Engineer: What surface does this minibinder cover on its target, a cytochrome c domain-containing protein from Campylobacterales?

The target sequence is: MRKTVMISLLISASLFAADYSSVIEKPNASKIIKDDLLAKATVYTMPDGCITTDKDAIARGAYIFHNLNSNKASKKPPKGIVIKEGKTKQYGNCVACHNIEGAKGAGNIGPDLTGYKAMFIDSGVRDNQFVFQKIADPRIDNKNTDMTVNLTTKLFTTKEICEITSYVISIK

The starting binder is: MKYILTRQEAGELLKELVKRGYKIQEKIAHKEIRKKPSSNPLKIYREGGNYIVDVSEEEVEDAVQKLIDEGKIEEVR

Predicted structure:
């Protein structure tokens, strides 16, 4: 199939074929799913002080990036990560899809984040707000994203997303 | 022509090309930059601490030369 024909046919085909990317956000279970279960893609403003060079904040961001959850993490969490008794804390496992300098056994489903600060942030091609928003709700940038929706779904708090963002941009 | 760019130099090139209307598409191991979807992309891929860019499009050569003249990219063989 030619890519150019697909672009033209996408305009025409959207009139006949269901757009399953938007239906996947609202599956055929619409008769049982409330609107709050199909949370709308949301723009967030990065809070004041979100991005930091504080070593403890960066360490928490790195820990969340590299670990699946508190049951599978082999190393003690850094200061400031609280695990409630009898509960499993979810982390990001971002490394399962994103290589980043210093990663061990990183996945290759998503872009390599090594050098992100130097290439995108320092040049001004992207800014810290873009990175925060991408982590918080990537659907704003890419409707068809395979990346988890983290703030809108309340998987992570704003603080945790700030820490992950600070970590990603701390890698030179 | 092939260029070996630092991370910062690659960022300057991206900045200049975005100003000229190029779009960035991130792939797993490289970035593709093109003005039109049908154009052959400029590919930027990482090799260690540096980036390899194989430039064939005249407008991209002009962008690289401009950045060399401005001292933002060092001329490297």
């Amino acid at each position: 199939m030619r890519k150019t024909v697909m672009i033209s046919l996408l305009i025409s085909a959207s009139l006949f074929a269901a757009d399953y990317s938007s239906v996947i956000e609202k599956p055929n279970a619409s008769k049982i799913i409330k609107d709050d279960l199909l949370a709308k893609a949301t723009v967030y403003t990065m809070p004041d002080g979100c991005i930091t060079t504080d070593k403890d904040a960066i360490a928490r961001g790195a820990y969340i990036f590299h670990n699946l959850n508190s049951n599978k993490a082999s190393k003690k969490p850094p200061k400031g990560i609280v695990i409630k008794e009898g509960k499993t804390k979810q982390y990001g496992n971002c490394v399962a899809c994103h290589n980043i300098e210093g990663a061990k056994g990183a996945g290759n489903i998503g872009p390599d984040l090594t050098g992100y600060k130097a290439m995108f942030i320092d040049s001004g091609v992207r800014d810290n707000q873009f990175v925060f928003q991408k982590i918080a709700d990537p659907r704003i940038d890419n409707k068809n994203t395979d990346m988890t929706v983290n703030l809108t779904t309340k998987l992570f708090t704003t603080k945790e997303i700030c820490e992950i963002t600070s970590y990603v941009i701390s890698i030179k | 022509m092939k260029y070996i760019l630092t991370r910062q130099e690659a960022g300057e090139l991206l900045k200049e090309l975005v100003k000229r209307g190029y779009k960035i598409q991130e792939k797993i191991a490289h970035k593709e930059i093109r003005k039109k979807p049908s154009s052959n992309p400029l590919k930027i891929y990482r090799e260690g601490g540096n980036y390899i860019v194989d430039v064939s499009e005249e407008e991209v050569e002009d962008a690289v030369q401009k950045l060399i003249d401005e001292g933002k990219i060092e001329e490297v063989r």

Analyst: It covers several loops and a short helical stretch, with both nonpolar and charged side chains. All structures and binding effects here are computed rather than measured, so they may be mistaken. Each design is compared with the best so far, called the reference. Initially that is the starting binder, which has no reliable placement on the target.

Engineer: What does L to M at position 14 do?

Analyst: It is predicted to diminish binding. Neither version of this first-helix residue gives a trustworthy pose, so contacts cannot say why.

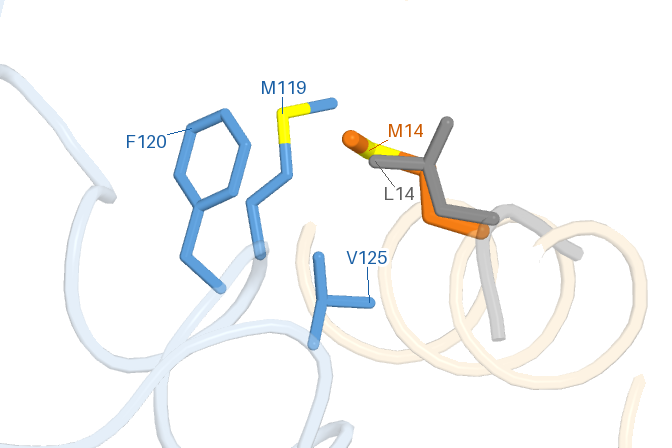
L to M at position 14, with the old side chain gray, the new one orange, and target M119, F120 and V125 blue. The close-ups each come from a single predicted structure, whose polar contacts are dashed; the text goes by what most predictions agree on, which may be fewer bonds.

Engineer: And A to R at position 29, in a loop?

Analyst: Predicted affinity is higher, and this design becomes the reference. The binder now has a defined pose, with the arginine grazing target N108, though so light a contact hardly explains the gain.

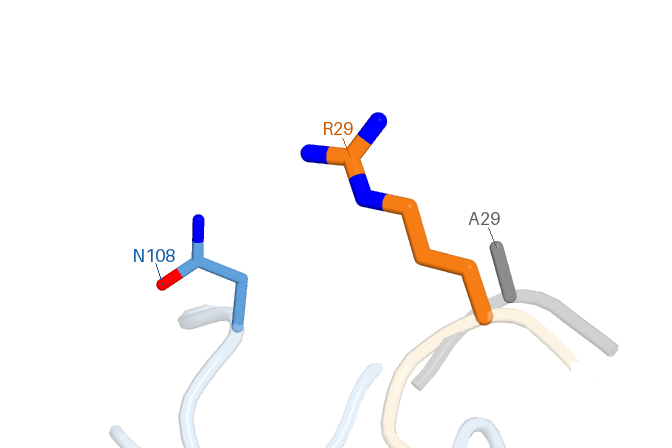
A to R at position 29, beside target N108.

Engineer: How about K to Y at position 15, in the first helix?

Analyst: That design is predicted to bind far more weakly. The lysine brushes target S123 and V125, while with tyrosine the pose becomes uncertain. A rigid ring may fit this edge less readily than a flexible chain.

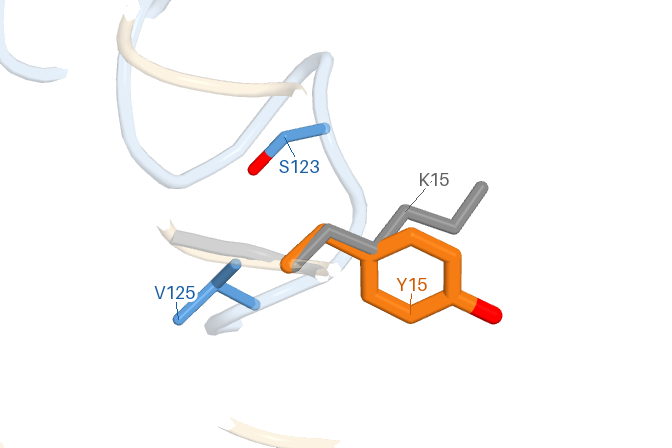
K to Y at position 15, overlaid on the earlier pose, with target S123 and V125.

Engineer: What about K to Y at position 27?

Analyst: It makes a poorer predicted binder. This loop lysine only skims target P111, which offers little explanation for why the tyrosine design has no clear placement.

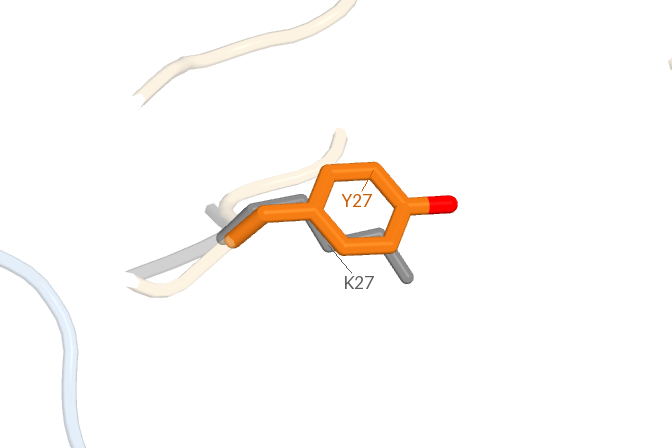
K to Y at position 27, with no target residue near enough to draw.

Engineer: What happens with I to Y at position 24, in the second strand?

Analyst: Predicted affinity is much lower. Isoleucine sits just within reach of target F120, V125 and R126, and tyrosine leaves the pose unresolved. The larger side chain may crowd that spot.

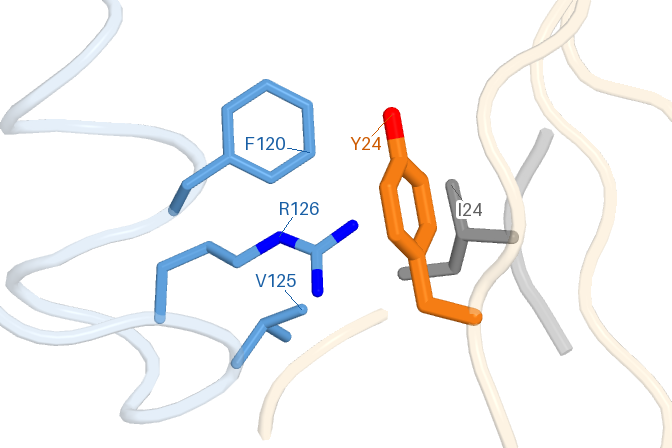
I to Y at position 24, near target F120, V125 and R126.

Engineer: And I to T at position 28, in the loop?

Analyst: Predicted binding is essentially unchanged, so the reference stays. Both residues rest against target N108 and form a backbone-to-backbone hydrogen bond with target D112, suggesting that neither contact needs isoleucine. Elsewhere, binder Y51 gains a hydrogen bond to the backbone of target T114, while binder R7 loses its packing against target A118.

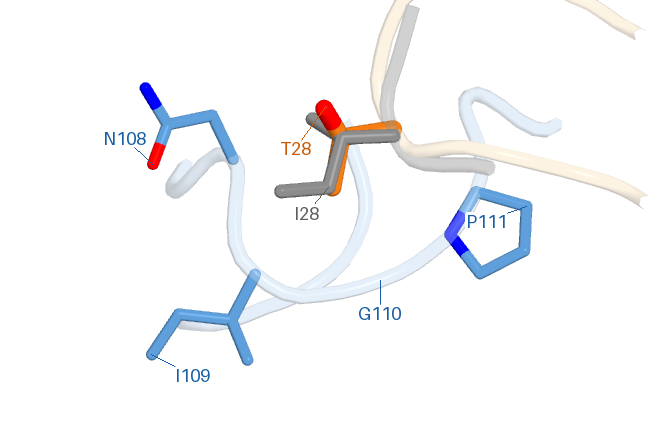
I to T at position 28, with target N108, I109, G110 and P111.

Engineer: How does K to R at position 31 fare?

Analyst: It is predicted to destabilize the complex greatly. This third-strand lysine lies against target M119 and F120, whereas arginine gives no dependable pose. The charge is the same, so the broader guanidinium group may be a poor fit against these nonpolar residues.

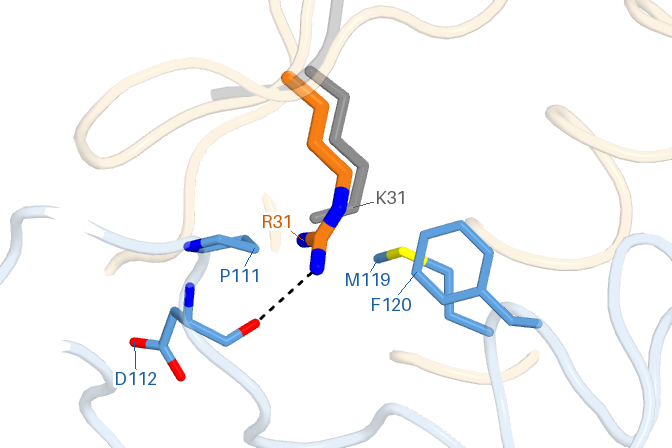
K to R at position 31, with target P111, D112, M119 and F120.

Engineer: What of R to L at position 7, in the first helix?

Analyst: The design is predicted to bind more weakly. Arginine forms a salt bridge with target E101, contacts target G115, A118 and K172, and hydrogen bonds to the K172 backbone. Leucine's side chain can make neither polar link, which may be why its pose is uncertain.

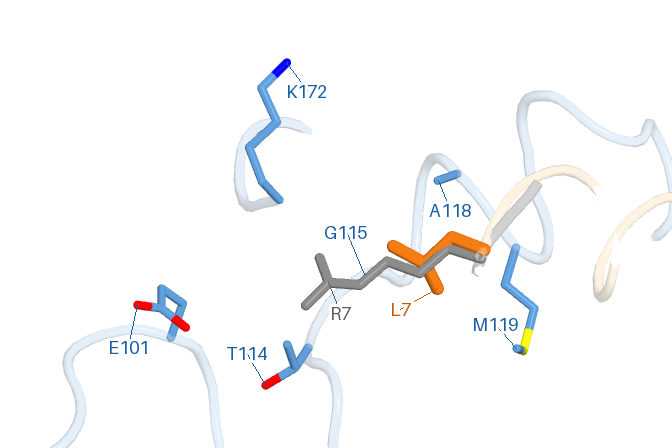
R to L at position 7, with target residues including E101, G115, A118 and K172.

Engineer: And V to L at position 18, along the same helix?

Analyst: That is a much poorer predicted binder. Valine lightly meets target V125, and with leucine the binder cannot be placed reliably. The different branching may matter, but the contacts do not settle it.

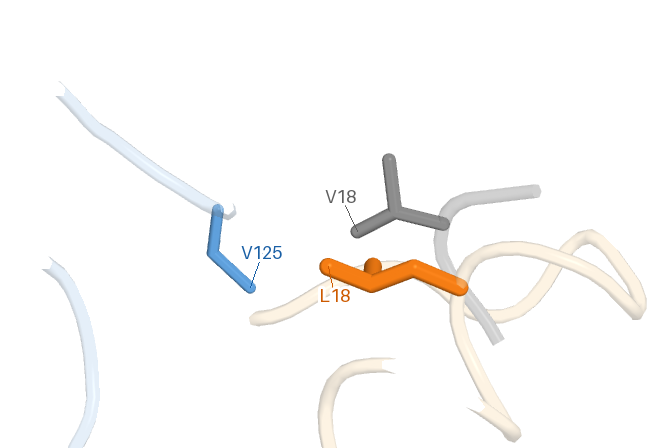
V to L at position 18, beside target V125.

Engineer: What does I to R at position 28 give?

Analyst: It is predicted to boost binding, and joins R29 in the reference. Arginine keeps the contact with target N108 and adds target I109, though the backbone bond to target D112 goes. Its longer reach may be what helps. Binder Y51 also gains its bond to target T114, but that happens with threonine too, without a net benefit.

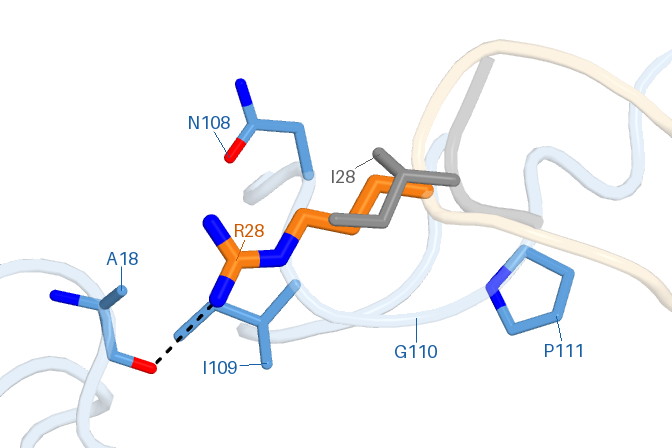
I to R at position 28, with target A18, N108, I109, G110 and P111.

Engineer: How about A to V at position 10, in the first helix?

Analyst: This design is predicted to bind much more tightly and becomes the reference. Alanine scarcely reaches target M119, whereas valine nestles against it, probably filling a nonpolar gap with its extra methyl groups. Binder I24 also settles against target F120, while binder L14 loses its packing against target M119.

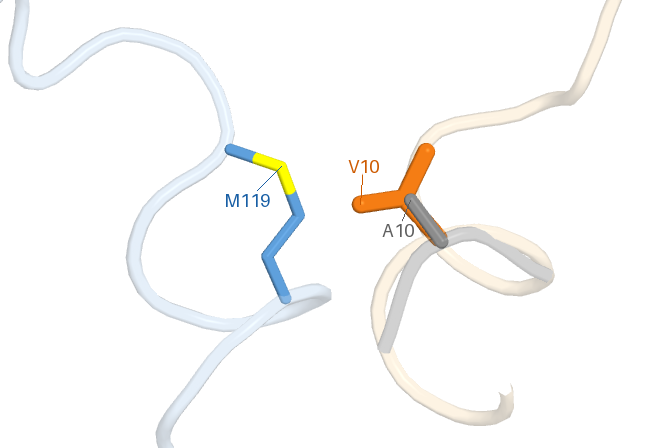
A to V at position 10, beside target M119.

Engineer: And R to F at position 7?

Analyst: Predicted affinity is far lower. The ring lies against target T114 and G115, but the links to target E101 and K172 vanish. Binder L14 regains target M119, while binder I24 and E26 lose packing against target F120, and binder R28 against target N108. Nonpolar bulk seems no substitute for arginine's polar bonds.

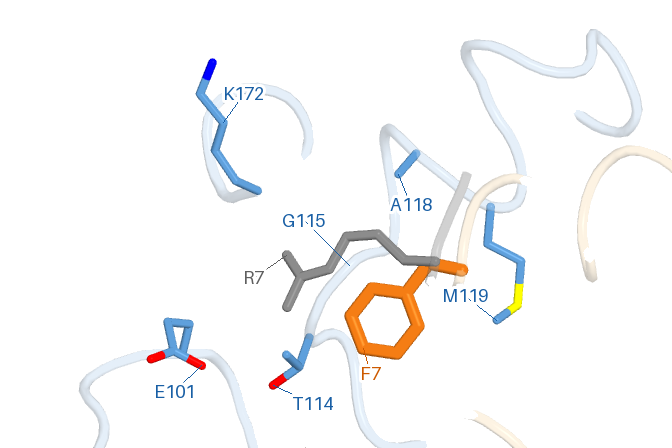
R to F at position 7, with target residues including E101, T114, G115 and K172.

Engineer: What about Y to R at position 51, in the fifth strand?

Analyst: The edit is predicted to diminish binding sharply. Tyrosine hydrogen bonds to the backbone of target T114 and leans on target M119. Arginine makes no lasting contact, and the binder sits differently. The site appears to suit a ring with a polar tip.

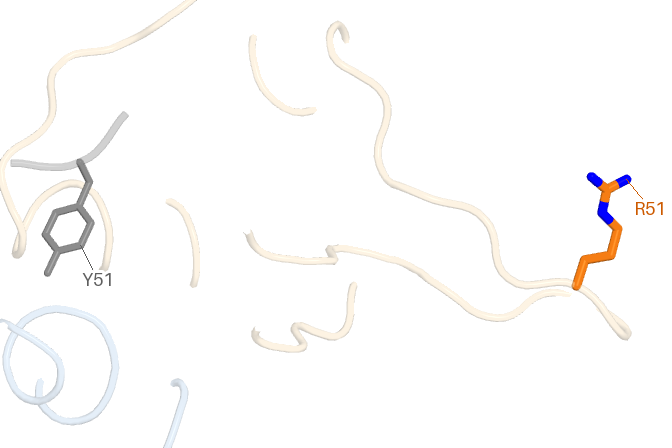
Y to R at position 51, with the old binder overlaid on the new pose and no target residue near enough to draw.

Engineer: How does R to M at position 7 compare with the reference?

Analyst: It is a far poorer predicted binder. Methionine keeps the contacts with target G115 and A118 but lacks the salt bridge and hydrogen bond. Binder L14 regains target M119, while binder Q8, K15 and I24 lose packing against target A118, S123 and F120, respectively. Together with leucine and phenylalanine, this suggests that arginine's charged tip is what matters.

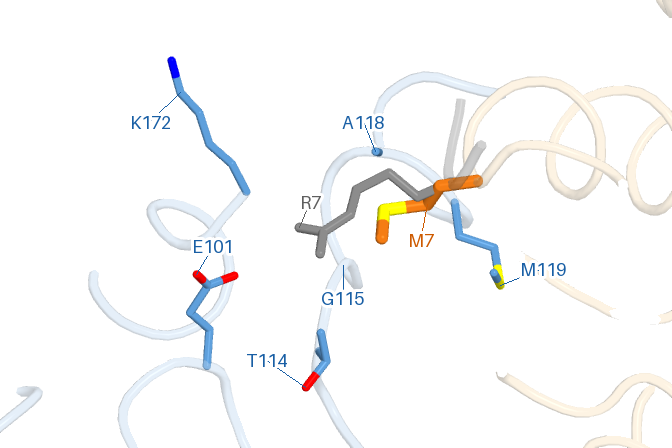
R to M at position 7, with target residues including E101, G115, A118 and K172.

Engineer: And E to W at position 26, in the second strand?

Analyst: It is predicted to destabilize the complex severely. Glutamate lies against target P111 and F120 and forms a salt bridge with target R126, while tryptophan keeps only P111. Binder Q8, I24 and R28 also lose packing against target A118, F120 and I109, respectively. Both the lost charge and the added bulk may contribute.

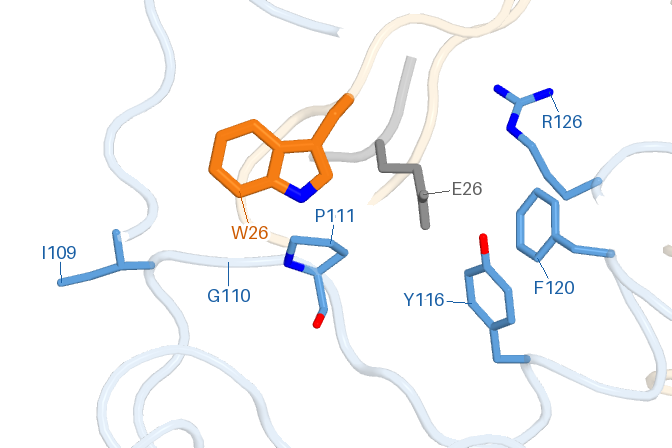
E to W at position 26, with target residues including P111, F120 and R126.

Engineer: Which design is best overall?

Analyst: The one combining A to R at position 29, I to R at position 28 and A to V at position 10. It is predicted to bind far more tightly than the start, with a confidently modelled interface.

Its sequence is: MKYILTRQEVGELLKELVKRGYKIQEKRRHKEIRKKPSSNPLKIYREGGNYIVDVSEEEVEDAVQKLIDEGKIEEVR

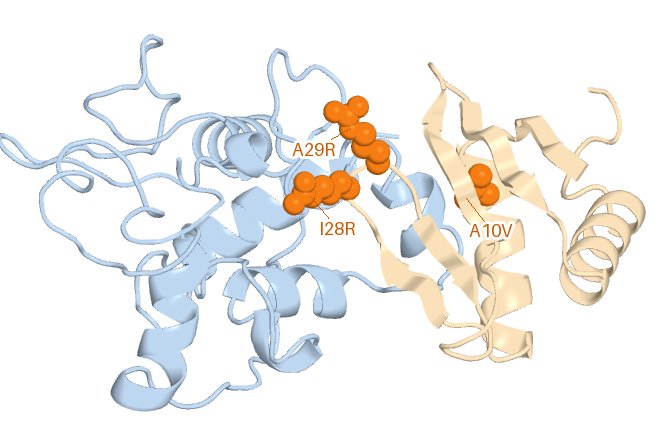
The whole final complex, with the target pale blue, the binder pale orange, and side chains that differ from the start as orange spheres.

Engineer: So what does this target want from a binder?

Analyst: The predictions favor close nonpolar contact around target M119 and F120. Binder V10 and Y51 cover the methionine, L14, I24 and E26 cover the phenylalanine, and K31 spans both. Around that center they favor complementary charges, with binder R7, E26 and R46 paired to target E101, R126 and D112, although no edit tests R46. They also favor the hydrogen bond from binder Y51 to the target backbone, and arginines at binder positions 28 and 29, near the target's N108 loop.

They disfavor nonpolar replacements for binder R7 or E26, arginine at 31 or 51, tyrosine at 15, 24 or 27, methionine at 14 and leucine at 18. Added size helps predicted binding at 10, 28 and 29, but a light contact alone is no sign that a bigger side chain will fit.